# Mutating a nanobody against the co-chaperone protein HscB homolog

The surface that this nanobody covered on its target, the co-chaperone protein HscB homolog, had two parts. One was a loop rich in acidic and polar groups. The other was a helical face on which exposed hydrophobic side chains lay among charged ones.

Target sequence: MQNYFELFSLTPNFNVDLTLLESAYQQQVSKFHPDKFATHSDQEKSLALQNTSLINTAYDTLKSALLRATYLLELEGVNAFDEKDTQMDMEFLLAQIELREALESIESHQDELALDEFIDQVTGKIKLNIEHITQAFNANNQTQTIKNLVRELKFYEQLNLQAKQLMDEWI

Starting nanobody: QLQLVESGGGLVQAGGSLRLSCTASGSTYSMGWFRQGPGKEREFVAYINRNGQETYYADSVKGRFTISRDNAKNTLYLQMNSLKSEDTAVYYCAALKSLEDQEIVWGKGTRVTVSS

Predicted complex (target, then binder):
């Protein structure tokens, strides 16, 4: 099985109903639960463990907008992070620098109000980015646009996770 | 651990020229020059993509500054001509380490002072 969507009886699509995905995931995990293989051969138990690992990887991939978009590109033979691709949105590079410096300043000054506002700002950028990815997958000939948006989404998610972890440490 | 080391700063008279260099300890993706004048926030100066074919400049330096890179030497350059007192700043090299890491690495800066 090479297509993660097929493991869950889904058609490849960026727009995924997460409730349906979770239900399909639970059904797949149940099929390979160790209790169902207790009296089986070592070969059958090993295959069940391999299937469980694949199911978990597929679920984690399809559950995340970032990983789902990256995987959909991969199905088309496209690597979103191909170092040979030299195109870069310069406005995004500058925004990246500004946001990292802002978070560093917030952290050094332990400014809780500014941190909360920062998290809200980045969360909004994530939401907008995901809407743009959705639009780009629905359009034709948007592979480079999707690659750029996936790179941006990875940055925003990493930055927001760092900011949220910092907030948790202060509270 | 990627490191960037700037050089070439100094004192120069208005109308003069300087060439800044930034040597990276390893390969980088896109690179750029930034500067911070006294009491000011850091501002963008120039950008160059990985293969050196795309460049972009702040309006304040367009036509006077030229960014270039030599990937075989892991070195970024900034040729600064027709310098003005407004160009007085600490100049910083910046690099995006890789597309996957999305880490931006900064040099420690090199001071440029333009006197009348």
């Amino acid at each position: 099985m090479q297509n993660y969507f097929e493991l869950f009886s889904l058609t490849p699509n960026f727009n995924v109903d997460l409730t349906l995905l979770e239900s399909a995931y639970q059904q797949q995990v149940s099929k390979f639960h160790p209790d169902k293989f207790a009296t089986h051969s070592d070969q059958e138990k090993s295959l069940a463990l391999q299937n469980t690992s694949l199911i978990n990887t597929a679920y984690d991939t399809l559950k995340s907008a970032l990983l789902r978009a990256t995987y959909l590109l991969e199905l088309e033979g496209v690597n979103a992070f191909d170092e040979k691709d030299t195109q870069m949105d310069m406005e995004f590079l500058l925004a990246q620098i500004e946001l990292r410096e802002a978070l560093e300043s917030i952290e050094s000054h332990q400014d809780e109000l500014a941190l909360d506002e920062f998290i809200d700002q980045v969360t909004g950028k994530i939401k907008l980015n995901i809407e743009h990815i959705t639009q780009a997958f629905n359009a034709n000939n948007q592979t480079q646009t999707i690659k750029n948006l996936v790179r941006e989404l990875k940055f925003y998610e990493q930055l927001n996770l760092q900011a949220k972890q910092l907030m948790d440490e202060w509270i | 651990q990627l490191q960037l080391v700037e050089s070439g700063g100094g004192l120069v008279q208005a109308g003069g020229s300087l060439r800044l260099s930034c040597t990276a300890s390893g390969s980088t993706y896109s690179m750029g020059w930034f500067r911070q004048g006294p009491g000011k926030e850091r501002e963008f100066v120039a950008y160059i993509n990985r293969n050196g074919q795309e460049t972009y400049y702040a309006d304040s330096v367009k036509g006077r500054f030229t960014i270039s890179r030599d990937n075989a030497k892991n070195t970024l350059y900034l040729q600064m001509n027709s310098l003005k007192s407004e160009d007085t700043a600490v100049y910083y090299c910046a690099a995006l380490k890789s597309l996957e890491d999305q880490e931006i690495v900064w040099g420690k800066g090199t001071r440029v002072t333009v006197s009348s």

Residues are numbered sequentially along each chain, not by an antibody scheme. All structures and changes in binding were computed, and none was measured.

At the start, the binder's F34, F44, Y47, Y56, I104 and W106 covered the target's hydrophobic M90, L93, L94 and I97. Binder Y29, R50, N51 and L99 met the loop around target E83 and T86, while binder R42 and E100 formed salt bridges with target E101 and K154, respectively. Each variant was made from the best design so far, called the parent, and compared with it.

## Q102P

The mutation Q102P made the nanobody more likely to bind, by the model, and was kept. Glutamine had hydrogen-bonded to target Q96 and, through its backbone, to target R100. Proline rested instead against target K154, F155 and Q158. Nearby, binder L96 moved from target M88 to F155 and binder D101 gained a hydrogen bond to target Q158. Proline restricts the backbone, so it may have held the binder's loop in a shape suited to this helix.

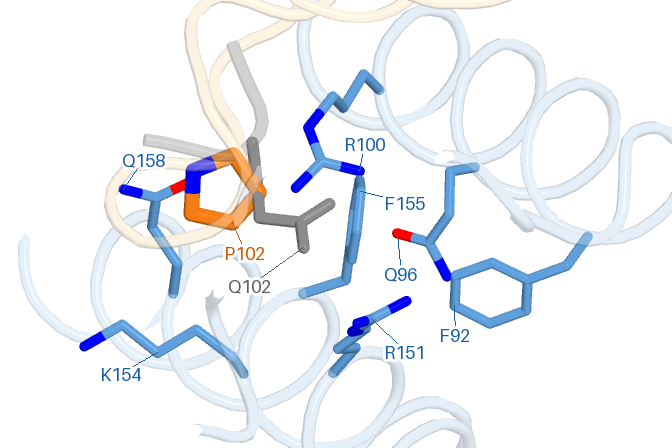
Q102P, with the old side chain in gray, the new one in orange, and target residues including K154, F155 and Q158 in blue. Only one of the repeated predictions is pictured each time, with dashes for its possible hydrogen bonds; the discussion ignores those that don't recur across predictions.

## R50S and P102I

With R50S and P102I, the variant was predicted to be far less likely to bind. In the parent, R50 formed a salt bridge with target E83 and touched T86, while P102 lay against the target helix. Serine removed the charge and isoleucine the ring, but no reliable complex emerged to show which mattered.

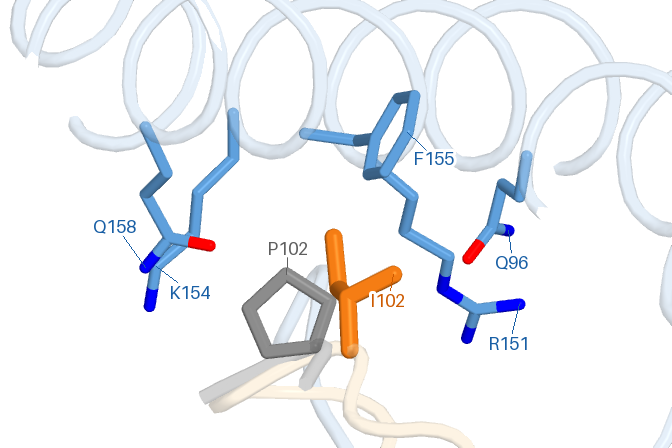
The P102I site beside target K154, F155 and Q158.

## S98D and E100R

The model rated the combination of S98D and E100R far less likely to bind. S98 had only grazed target E83, and binder E100 had leaned on target F81. The variant could not be placed with confidence. Repulsion between the new aspartate and the acidic loop was plausible, but so was harm from the charge reversal at position 100.

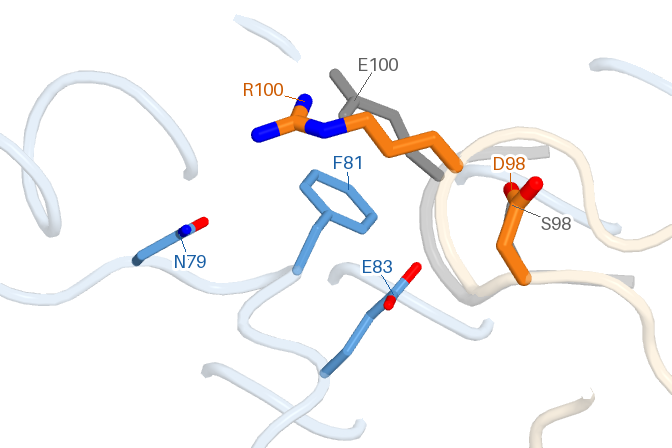
The S98D and E100R sites with target N79, F81 and E83.

## P102D and E103Q

Pairing P102D with E103Q made binding far less likely in the model, which found no dependable arrangement of the two proteins. Binder E103 had scarcely reached target Q158, whereas P102 had contacted K154, F155 and Q158. That made the loss of proline the stronger suspect, although the mutations were not separated.

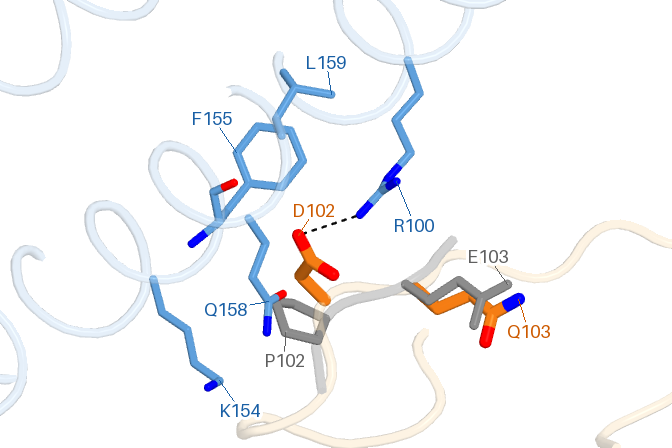
The P102D and E103Q sites near target K154, F155, Q158 and L159.

## Y47M

Y47M gave a variant more likely to bind, by the model, and it became the parent. Tyrosine had covered target M90 and L93. Methionine kept both and also reached L94, although binder I104 lost contact with target Q96. A flexible, nonpolar chain probably followed this hydrophobic surface better than a rigid ring did.

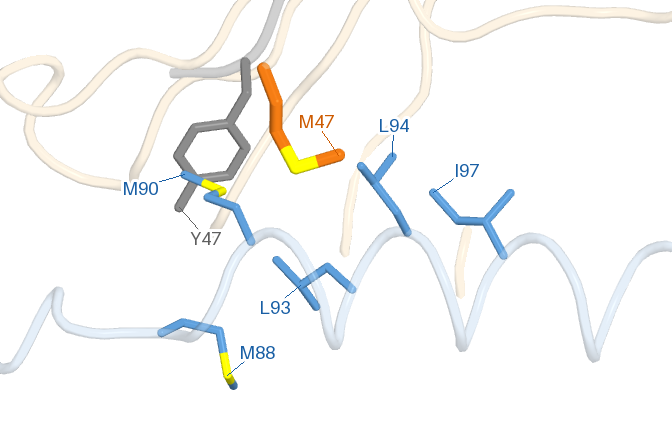
Y47M among target M90, L93, L94 and I97.

## R50N and L96I

Together, R50N and L96I raised the predicted likelihood of binding, and both were carried forward. In the parent, R50 had rested on target T86; asparagine hydrogen-bonded to the target's E83 backbone and to Q87. Isoleucine preserved leucine's contact with target F155 and added L93. New hydrogen bonds also joined binder N49 to target Q87 and binder Y56 to target E91. The gain could have come from polar pairing, hydrophobic fit or both.

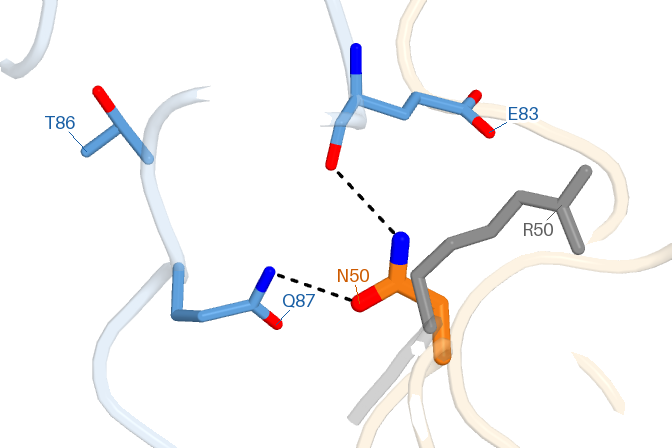
R50N beside target E83, T86 and Q87.

## Y56R and I104W

The variant carrying Y56R and I104W was far less likely to bind, according to the model. Y56 had lain across target M90, E91 and L94, hydrogen-bonding to E91. Arginine formed a salt bridge with E91 and kept L94 but gave up M90. I104 had touched target I97 and R100, whereas tryptophan met L93 and I97 and hydrogen-bonded to Q96. These reasonable-looking contacts did not explain so large a decline, though binder N49 and N50 also lost their bonds to target Q87.

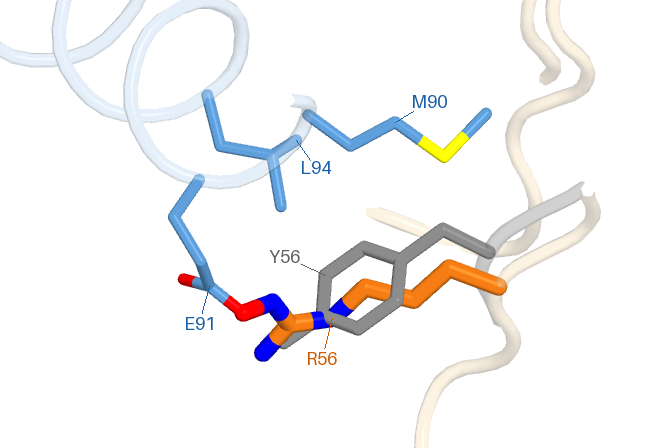
Y56R with target M90, E91 and L94.

## Y29N and I96L

Y29N, combined with the return to leucine in I96L, was computed to be more likely to bind, and this variant became the parent. Tyrosine had touched target E83 and bonded to the M88 backbone; asparagine hydrogen-bonded to E83 itself. Leucine retained target F155 but not L93. Binder N49 and N50 exchanged their bonds to target Q87 for bonds to the backbone of T86 and D85, respectively. A better fit along the target loop may have been responsible, but neither mutation was tested alone.

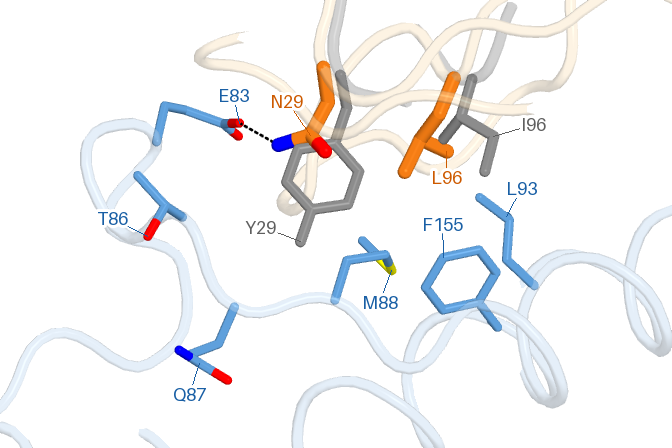
Y29N and I96L with target residues including E83, M88, L93 and F155.

## I48W and P102D

Modelled binding became far less likely with I48W and P102D, and no trustworthy structure resulted. I48 had made only marginal contact with target M90. This framework position usually points into a nanobody's core, where tryptophan might have been too bulky. Aspartate again replaced the proline that had fitted against target K154, F155 and Q158, so either mutation could have done harm.

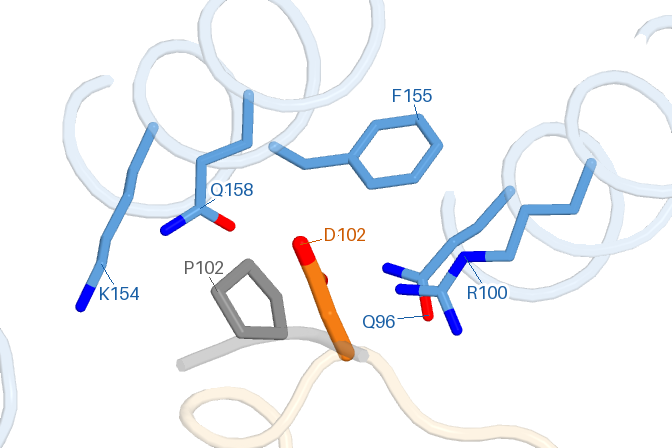
The P102D site with target R100, K154, F155 and Q158.

## N50K and S98N

N50K with S98N left the nanobody about as likely to bind as before, by the model, so the parent was retained. Lysine traded asparagine's hydrogen bonds to the backbone of target E83 and D85 for a salt bridge with E83, while still touching T86. Position 98 only brushed E83 in either form. One set of polar contacts seemed to substitute for another.

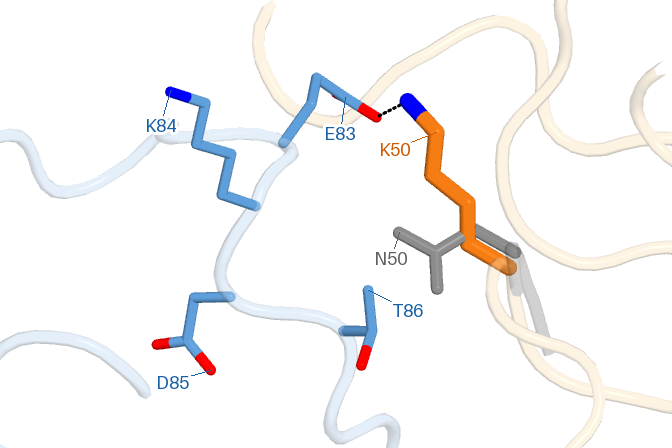
N50K beside target E83, K84, D85 and T86.

## E100G

On its own, E100G made predicted binding less likely. Glycine kept the backbone hydrogen bond to target E83 and added one to K154, but it had no side chain to replace glutamate's contact with target F81. That loss, or glycine's greater backbone freedom, may have outweighed the added bond.

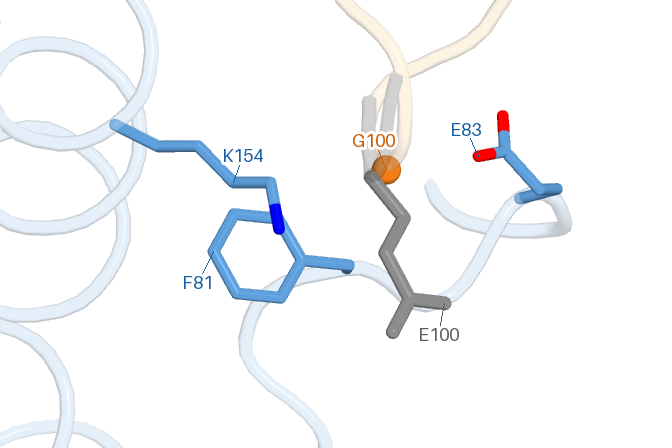
E100G with target F81, E83 and K154.

## P102N

The single mutation P102N left the design far less likely to bind in the model. Asparagine hydrogen-bonded to target R100 and Q158 and still touched F155, but it lacked proline's contact with K154. Binder L96 also lost target F155, and binder D101 its bond to Q158. Both contacts had arrived with proline, which suggested that the ring positioned its neighbours as well as touching the target.

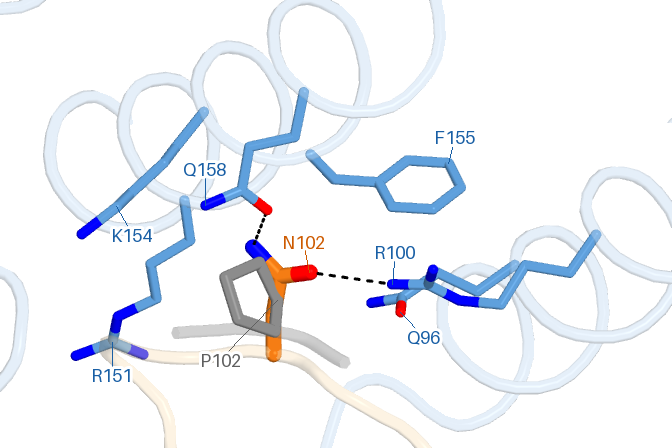
P102N among target R100, K154, F155 and Q158.

## Y56L and P102E

By the model, Y56L plus P102E was far less likely to bind. Leucine only skimmed target M90, on which tyrosine had rested. Glutamate kept contact with target K154 and F155 and made hydrogen bonds to R100 and the F155 backbone, but lost Q158. Binder L96 and D101 again let go of the helix, so losing proline may have been enough to cause the decline.

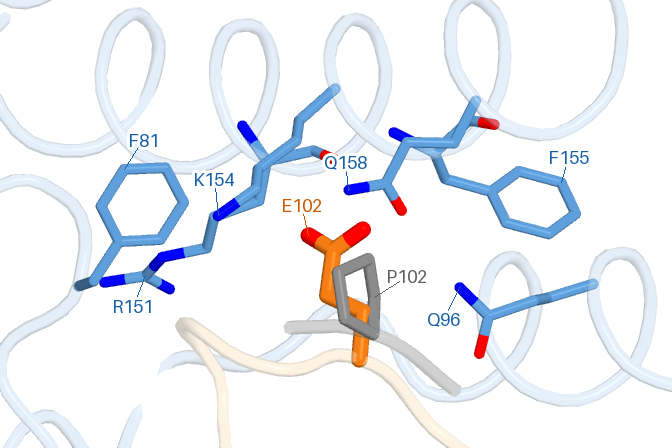
P102E near target K154, F155 and Q158.

## M47Y and N50Y

Introducing two tyrosines, M47Y and N50Y, sharply lowered the computed likelihood of binding. Position 47 lost target L94, reversing the earlier gain. Y50 leaned on target E83 and K84 without asparagine's hydrogen bonds to the loop backbone, and binder N49 lost its bond to target T86. Both parts of the interface appeared to suffer, in unknown proportions.

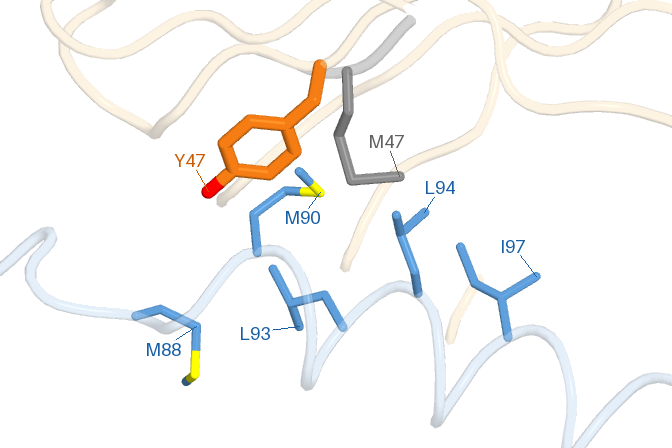
M47Y with target M90, L93, L94 and I97.

## E100N and P102Q

A variant with E100N and P102Q was predicted to be far less likely to bind. Asparagine preserved glutamate's contacts with target F81 and E83 and added a backbone bond to K154. Glutamine returned to target Q96 and R100, keeping only F155 of proline's partners, and binder L96 and D101 lost their helix contacts. The earlier single mutations at position 102 pointed to P102Q as a probable cause.

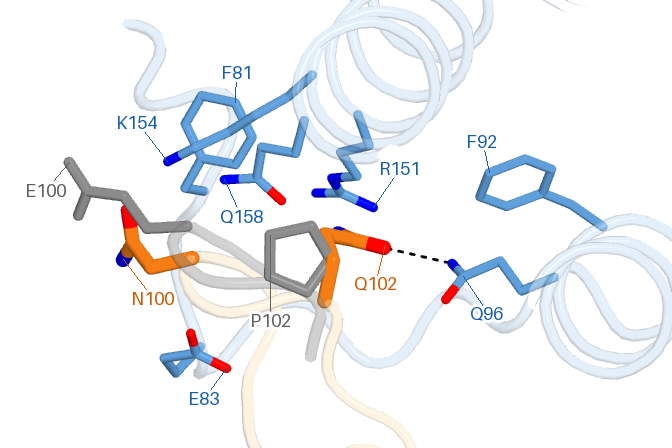
E100N and P102Q with target residues including F81, E83, Q96 and K154.

## L99T

L99T made the nanobody far less likely to bind, by the model. Leucine had lain against target F81 and E83. Threonine kept the backbone bond to E83, added another hydrogen bond there and touched target M88 and R151, but it lost F81. Binder N49 and N50 also lost their bonds to the backbone of target T86 and D85. The larger hydrophobic side chain may have helped seat the whole target loop.

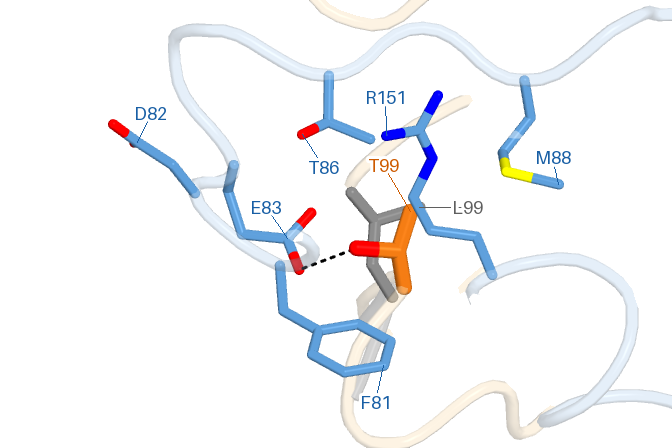
L99T among target F81, E83, M88 and R151.

## The best design

The best design was the parent formed by Y29N and I96L. It differed from the start by Y29N, Y47M, R50N and Q102P. The model rated it far more likely to bind than the starting nanobody and was confident of its interface.

Final sequence: QLQLVESGGGLVQAGGSLRLSCTASGSTNSMGWFRQGPGKEREFVAMINNNGQETYYADSVKGRFTISRDNAKNTLYLQMNSLKSEDTAVYYCAALKSLEDPEIVWGKGTRVTVSS

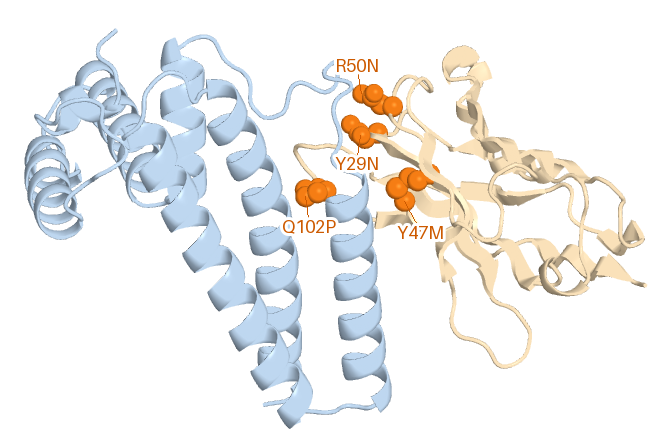
The final complex, with the target in pale blue, the binder in pale orange, and side chains that differ from the start as orange spheres.

## What this target wants from a binder

Against target K154, F155 and Q158, the predictions favored proline at binder position 102, supported by L96 and D101. Every variant that replaced this proline fared far worse.

Over target M90, L93, L94 and I97, they favored hydrophobic cover, with flexible methionine at binder position 47 alongside F34, F44, Y56, I104 and W106. Binder R42 supplied a salt bridge to target E101.

Along the acidic loop, the favored design used small hydrogen-bonding side chains, with asparagine at binder positions 29, 49 and 50, although lysine at 50 was tolerated alongside S98N. Target F81 was best served by keeping binder L99 and E100 against it.

The predictions argued against shortening those two side chains, against tyrosines at 47 and 50 together, and against pairing arginine at 56 with tryptophan at 104. In the single mutations at 99, 100 and 102, new hydrogen bonds did not make up for the close side-chain fit that was lost.